The starting design is a 66-residue minibinder that lies against a mostly helical face of the bacterial S23 ribosomal protein.

Target: MNKFTFFDLRVYQESKALVKEVYKLLKKFPKFEVYALGDQLRRAVISVPSNIAEGSGRFSIKEKIHFIEIAYGSLAELLCQLDIAYDLDYITKEEFENEQERINVIGKQLSGLRSSFEKQLQPANR

Starting design: SEHRRLYREASNTFQDYAALGDDYFSPEDVEELKASLRAVADAGGPFDELAELFLEIVEEMQAEAQ

Computed backbone of the complex, before any changes:
């Protein structure tokens, strides 16, 4: 077992799987997008698990929430960029819908994790 | 922290390699990137599994370039 419990989190494992899926899709993009939409997609998708890991390495609950919020924002950026990729015919409708479903699942998991931490900040659960 | 700084540096270099490929990264540059990712993975910090994932992707890219 690794010593960081977030490695067992479904959201973290799902976000790593999302990175691999987006990198597979990027192989089909035109070369002129490498430094444009492709670069934005790589940055957004890597940011999701990176920020989950960042928050897990913090002791403060407020800091953990902050990094979950950053991860959620990156997930929203990624969905927007994939929607653009679909509109430009770089990915199929099926490919977009598959990634949208993954992103929706991860988004719900991040929201749930954020809510759990928010409850820990309340001094008395009144 | 040192682990976070090392990860950010390695991740940024990884993203540059993913974008630019062998046109801009010599074989020595790629081996240096792999060494930096391995150092992150071996440190036992919160980024070790991400560093391992990036190593897998680099190795896949090298295999495809053959």
């Amino acid at each position: 077992m690794n010593k960081f419990t977030f490695f067992d989190l479904r959201v973290y494992q799902e976000s790593k799987a999302l990175v691999k899926e987006v990198y597979k899709l990027l192989k089909k993009f035109p070369k002129f997008e490498v430094y444009a939409l492709g670069d934005q997609l790589r940055r957004a998708v890597i940011s999701v698990p990176s920020n989950i890991a960042e928050g897990s390495g913090r002791f403060s609950i407020k800091e953990k929430i902050h990094f979950i919020e950053i991860a959620y924002g990156s997930l929203a950026e990624l969905l927007c960029q994939l929607d653009i990729a679909y509109d430009l015919d770089y990915i199929t409708k099926e490919e977009f819908e598959n990634e949208q479903e993954r992103i929706n699942v991860i988004g719900k998991q991040l929201s749930g994790l954020r809510s759990s931490f928010e409850k820990q900040l309340q001094p008395a659960n009144r | 922290s040192e682990h976070r700084r090392l990860y950010r540096e390695a991740s940024n270099t990884f993203q540059d390699y993913a974008a630019l490929g062998d046109d801009y990264f010599s074989p020595e540059d790629v081996e240096e990137l792999k060494a930096s990712l391995r150092a992150v993975a071996d440190a036992g910090g919160p980024f070790d599994e991400l560093a391992e994932l990036f190593l897998e992707i680099v190795e896949e890219m090298q295999a495809e370039a053959q």

The binder's first and third helices make most of the contacts. Its F14, L50, L53, F54 and I57 cover a patch that includes the target's Y12, V19, Y23, I46 and P49, with salt bridges around the edges. All structures here are computed, so every effect on binding is a prediction, not a measurement. Each design adds mutations to the parent sequence, the best one so far.

## Design 1: E49L, L50R

The binder's E49 hydrogen-bonds to target N2 and Q13 and pairs with K16, while L50 rests on target Y12, K16 and P49. With both replaced, the design is a much poorer predicted binder and has no reliable pose. Leucine cannot make those polar contacts, and arginine probably brings charge into a sheltered spot.

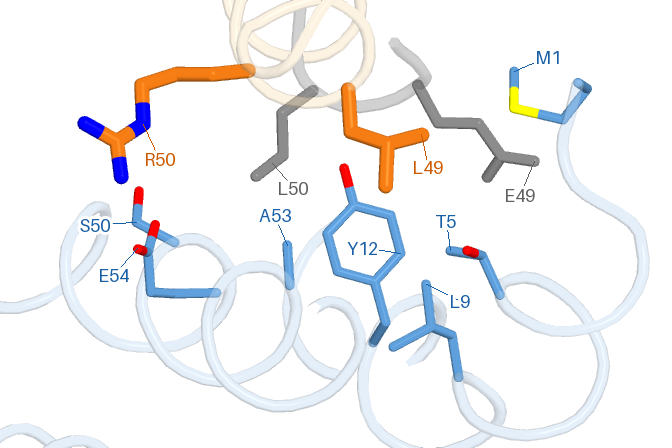
E49L and L50R near target Y12, S50 and A53, with old side chains gray, new ones orange and target residues blue. Here and below, any dashes link polar atoms that lie close in one sampled model; the text goes by what most predictions agree on, which may be fewer bonds.

## Design 2: F47L, D48I, I57G

In the parent sequence, F47 lies on target A53 and E54, D48 on target F7, and I57 on target Y23. A far poorer predicted binder results, with its placement uncertain. Two hydrophobic side chains shrink, and glycine may also loosen the third helix.

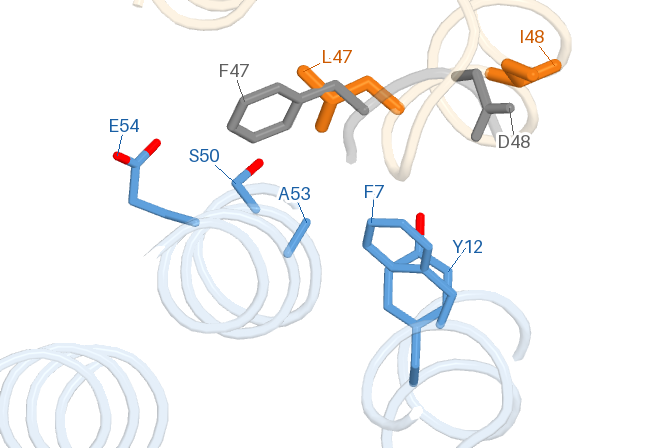
F47L and D48I beside target F7, A53 and E54.

## Design 3: Q15F, L20F

Binder Q15 touches target I46, and binder L20 touches target Y35. The double phenylalanine design is a much poorer predicted binder and settles into no clear pose. Either ring may be too bulky for its site.

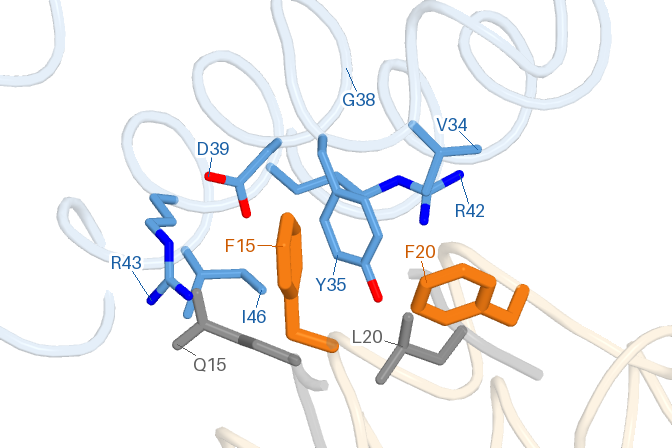
Q15F and L20F with target Y35, R42, R43 and I46.

## Design 4: G44L, P46R

In a binder loop, G44 grazes target K3 and F4, and P46 sits against target F4 and F6. These mutations make a far poorer predicted binder, with no dependable pose. Glycine and proline often shape turns, so the loop may lose its geometry.

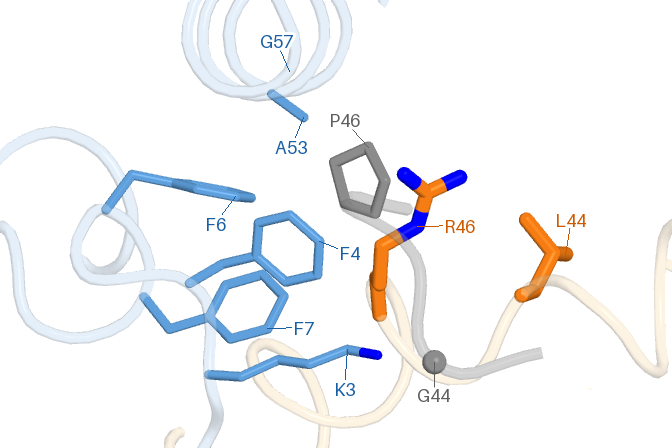
G44L and P46R, overlaid on the parent's pose, near target K3, F4 and F6.

## Design 5: Q15P, L50N, L53D

Binder Q15 meets target I46, L50 covers target Y12 and P49, and L53 lies across target K16, V19 and K20. The result is a much poorer predicted binder that cannot be placed with confidence. Proline likely disrupts the first helix, while the polar replacements give up hydrophobic packing.

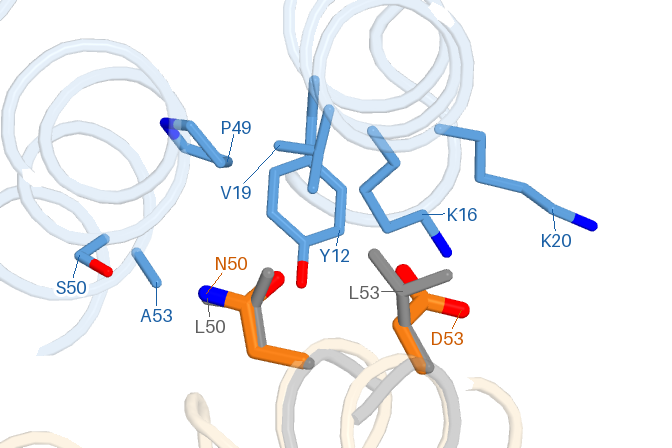
L50N and L53D, overlaid on the parent's pose, with target Y12, K16, V19 and K20.

## Design 6: Q15V, P46I

The binder's Q15, next to target I46, and P46, next to target F4 and F6, both become beta-branched. This is a far poorer predicted binder, without a trustworthy pose. Valine suits helices less well than glutamine, and isoleucine may not hold the loop as proline does.

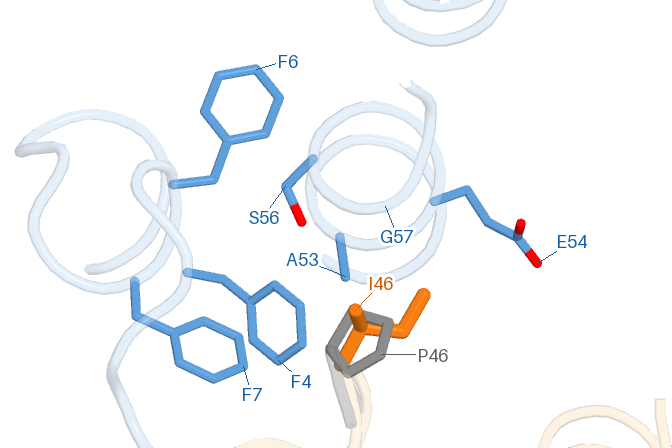
P46I near target F4, F6 and A53.

## Design 7: Q15I, P46W, L50W

Binder Q15, P46 and L50 contact target I46, F4 and Y12, respectively, among other residues. Replacing them yields a much poorer predicted binder whose position is unresolved. Extra hydrophobic surface helps only where it fits, and the tryptophans may crowd the interface.

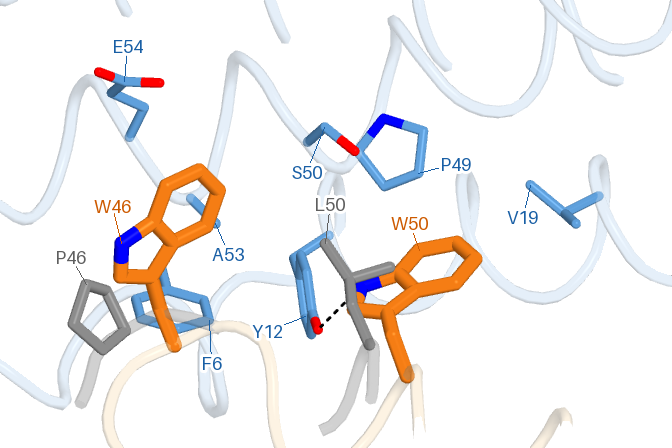
P46W and L50W among target F6, Y12, P49 and A53.

## Design 8: F14L, L53Q

The ring of binder F14 spans target Y23 and I46, and binder L53 covers target V19 and the flanking lysines. The design is a far poorer predicted binder, with no convincing pose. A smaller residue at one site and a polar one at the other plausibly erode the hydrophobic center.

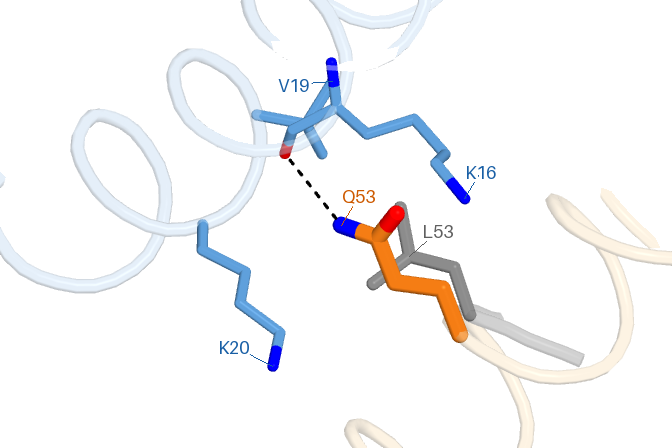
L53Q facing target K16, V19 and K20.

## Design 9: F14Y, E56I

Binder F14, between target Y23 and I46, gains a hydroxyl, and binder E56, which pairs with target K20, becomes hydrophobic. Together they give a much poorer predicted binder and an uncertain pose. Burying the hydroxyl could be costly, though the lost charge pairing cannot be ruled out.

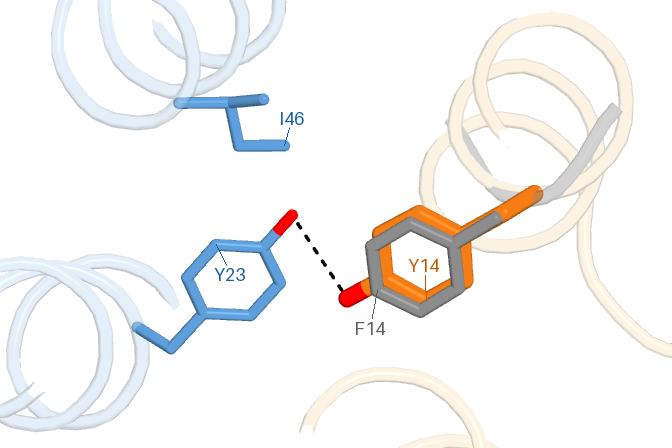
F14Y between target Y23 and I46.

## Design 10: R4Y, A18N, L20F

Binder R4 forms a salt bridge with target E54 but also lies near the like-charged target R58. Binder A18 touches target Y23, and L20 touches target Y35. This design is a poorer predicted binder and lacks a reliable pose. Losing the salt bridge may outweigh any relief from repulsion, or the larger residues at 18 and 20 may fit badly.

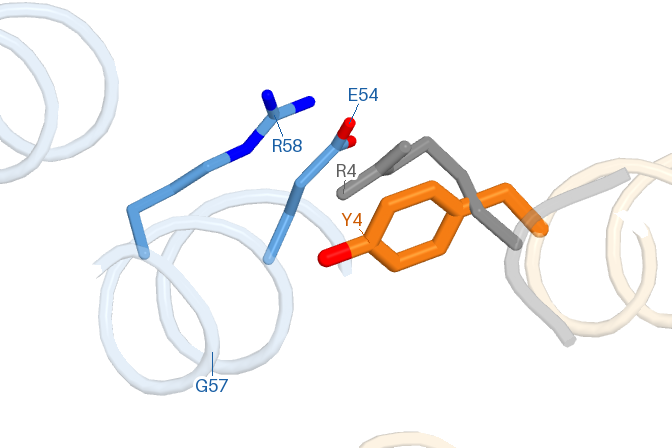
R4Y near target E54, G57 and R58.

## Design 11: R8Y, E49Q

Binder R8 has no lasting target contact, whereas E49 engages target N2, F7, Y12, Q13 and K16. The pair makes a better predicted binder, which becomes the parent sequence.

The new Y8 leans on target E54 and hydrogen-bonds to it. Q49 still touches target Y12 and bonds to Q13, and it trades the K16 salt bridge for a hydrogen bond. Glutamine keeps much of glutamate's shape and polarity, so the charge appears dispensable. Either mutation could account for the gain.

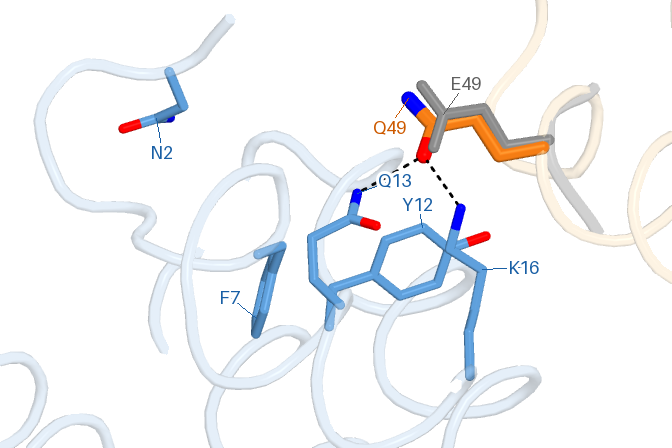
E49Q with target Y12, Q13 and K16.

## Design 12: R4N, F47R

Binder R4 pairs with target E54, and binder F47 lies over target A53 and E54. Changing both produces a far poorer predicted binder with no settled pose. Asparagine cannot keep the salt bridge, and arginine is probably a poor substitute for the flat ring, even beside an acid.

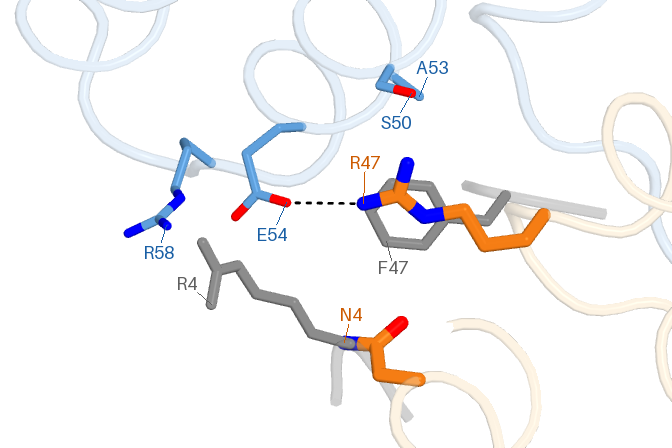
R4N and F47R near target A53, E54 and R58.

## Design 13: F14Y, F47L

Binder F14 contacts target Y23 and I46, and binder F47 contacts target A53 and E54. Though both substitutions are conservative, the design is a much poorer predicted binder, and its pose is unclear. Each also appeared in an earlier rejected design, suggesting that these sites are particular about phenylalanine, but neither is tested alone.

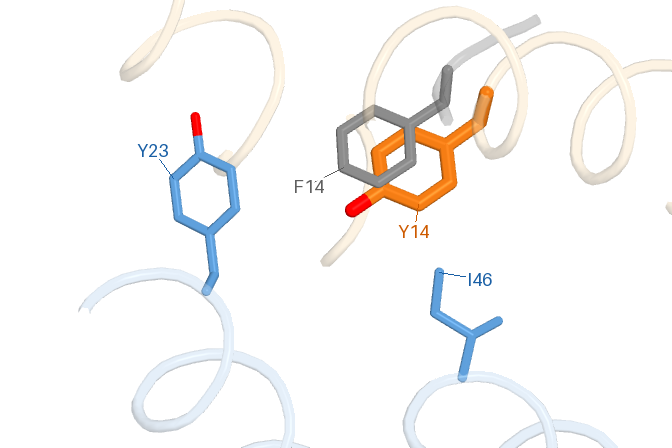
F14Y next to target Y23 and I46.

## Design 14: A18S, A19G

Binder A18 rests against target Y23, while A19 only brushes target V34, Y35 and R42. Here the outcome is a better predicted binder, and both mutations enter the parent sequence.

S18 keeps the contact with target Y23 and adds a hydrogen bond to it. G19 stays at the margin, and the backbone of binder Q15 gains a hydrogen bond to target R42. Serine likely supplies polarity with little bulk, and glycine may let the backbone settle closer.

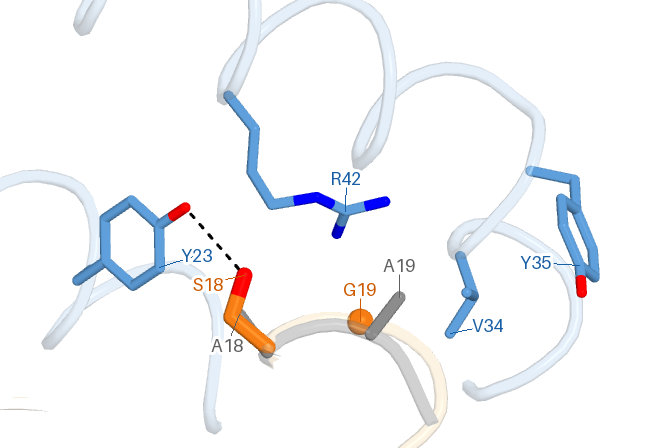
A18S and A19G beside target Y23, V34, Y35 and R42.

## Design 15: Q15E, S18A

Binder Q15 now touches target R43 and I46, with its backbone bonded to R42, and binder S18 hydrogen-bonds to target Y23. The mutated design is a far poorer predicted binder.

E15 forms a salt bridge with target R43, but the hydrogen bonds to R42 and Y23 disappear, as does a contact between binder P46 and target A53. The new charge pair apparently cannot repay these losses, though which mutation costs more is unknown.

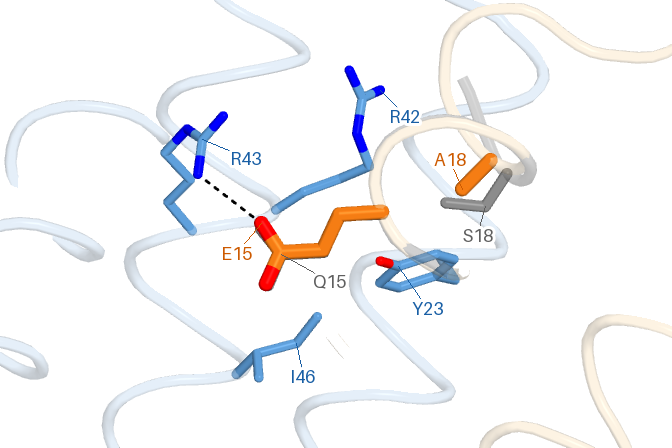
Q15E and S18A with target Y23, R42, R43 and I46.

## Design 16: F14L, L53H, F54I

Binder F14 and F54 both meet target I46, and binder L53 lies on target K16, V19 and K20. Swapping all three leaves a much poorer predicted binder that has no dependable placement. Removing two rings probably opens gaps, and histidine is more polar than the leucine it replaces.

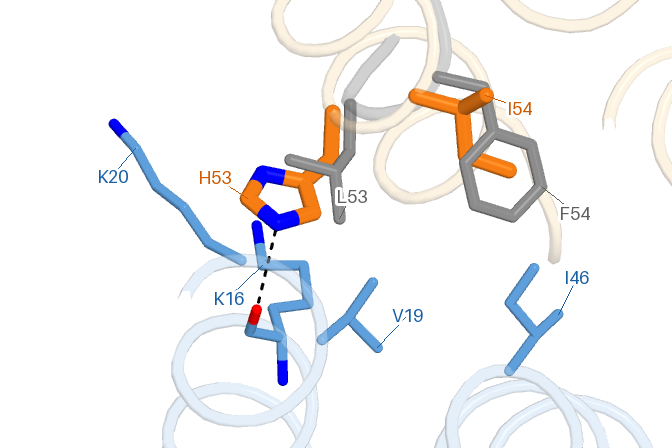
L53H and F54I near target K16, V19, K20 and I46.

## Design 17: S1D, D48S, M61L

In the parent sequence, none of S1, D48 and M61 holds a steady contact with the target. This design is a better predicted binder and takes over as the parent sequence.

The new residues make no steady contacts either, and the salt bridge between binder E56 and target K20 is lost. The contacts do not explain the gain, which may come from the binder's own fold.

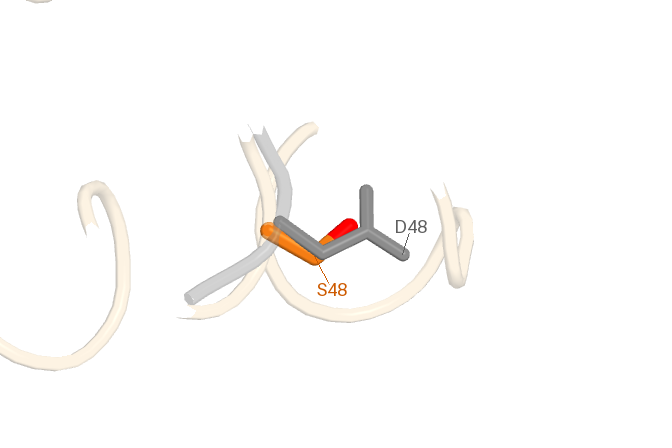
D48S, with no target residue near enough to be drawn.

## Design 18: F14T, L53A

Binder F14 covers target Y23 and I46, and binder L53 covers target K16, V19 and K20. Shortening both gives a far poorer predicted binder with no reliable pose. The small side chains probably leave the hydrophobic patch underfilled.

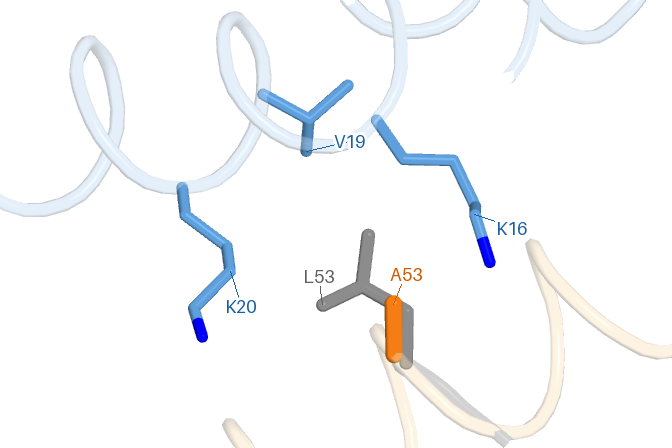
L53A, overlaid on the parent's pose, opposite target K16, V19 and K20.

## Design 19: E60A, E64N

Binder E60 and E64 each form a salt bridge with target K27 in the parent sequence. Neutralizing them makes a poorer predicted binder. A60 loses contact and N64 only skims the lysine. Binder E56 regains its bridge to target K20, but that seems too little to compensate.

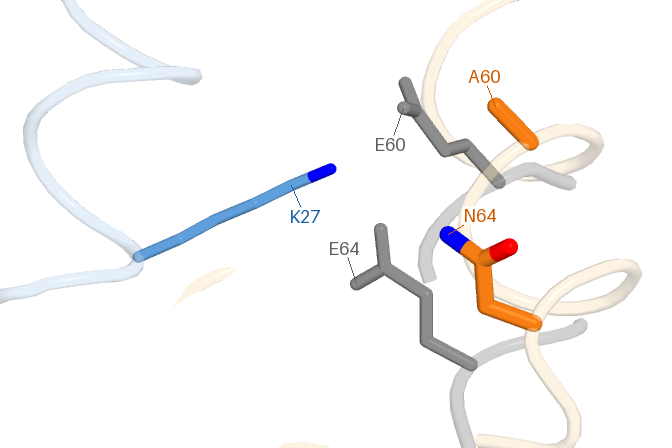
E60A and E64N near target K27.

## What the target wants

Design 17 is the best overall, a far better predicted binder than the start, with a confidently modeled interface. It carries S1D, R8Y, A18S, A19G, D48S, E49Q and M61L.

Final design: DEHRRLYYEASNTFQDYSGLGDDYFSPEDVEELKASLRAVADAGGPFSQLAELFLEIVEELQAEAQ

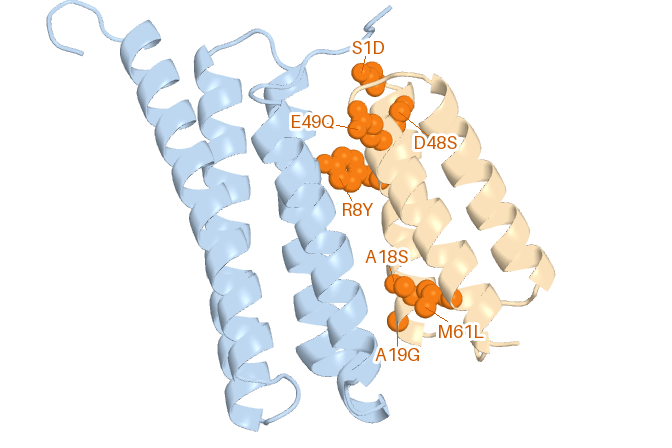
The final complex, with the target pale blue, the binder pale orange and side chains that differ from the start as orange spheres.

The predictions favor keeping the hydrophobic center intact: binder F14, F54 and I57 over target Y23 and I46, L50 and L53 over target Y12, V19 and P49, and F47 on target A53. Binder Q15, L20 and P46 also seem best left alone.

Around that center, they favor well-placed polar groups: binder Y8 and R4 for target E54, a small hydroxyl at binder position 18 for target Y23, glutamine at 49 for target Q13 and K16, and acids at 60 and 64 for target K27.

The models argue against shrinking, enlarging or adding polarity to the central residues, and against assuming that a new salt bridge will help. Because the mutations always come in groups, these preferences are inferences from combinations rather than verdicts on single residues.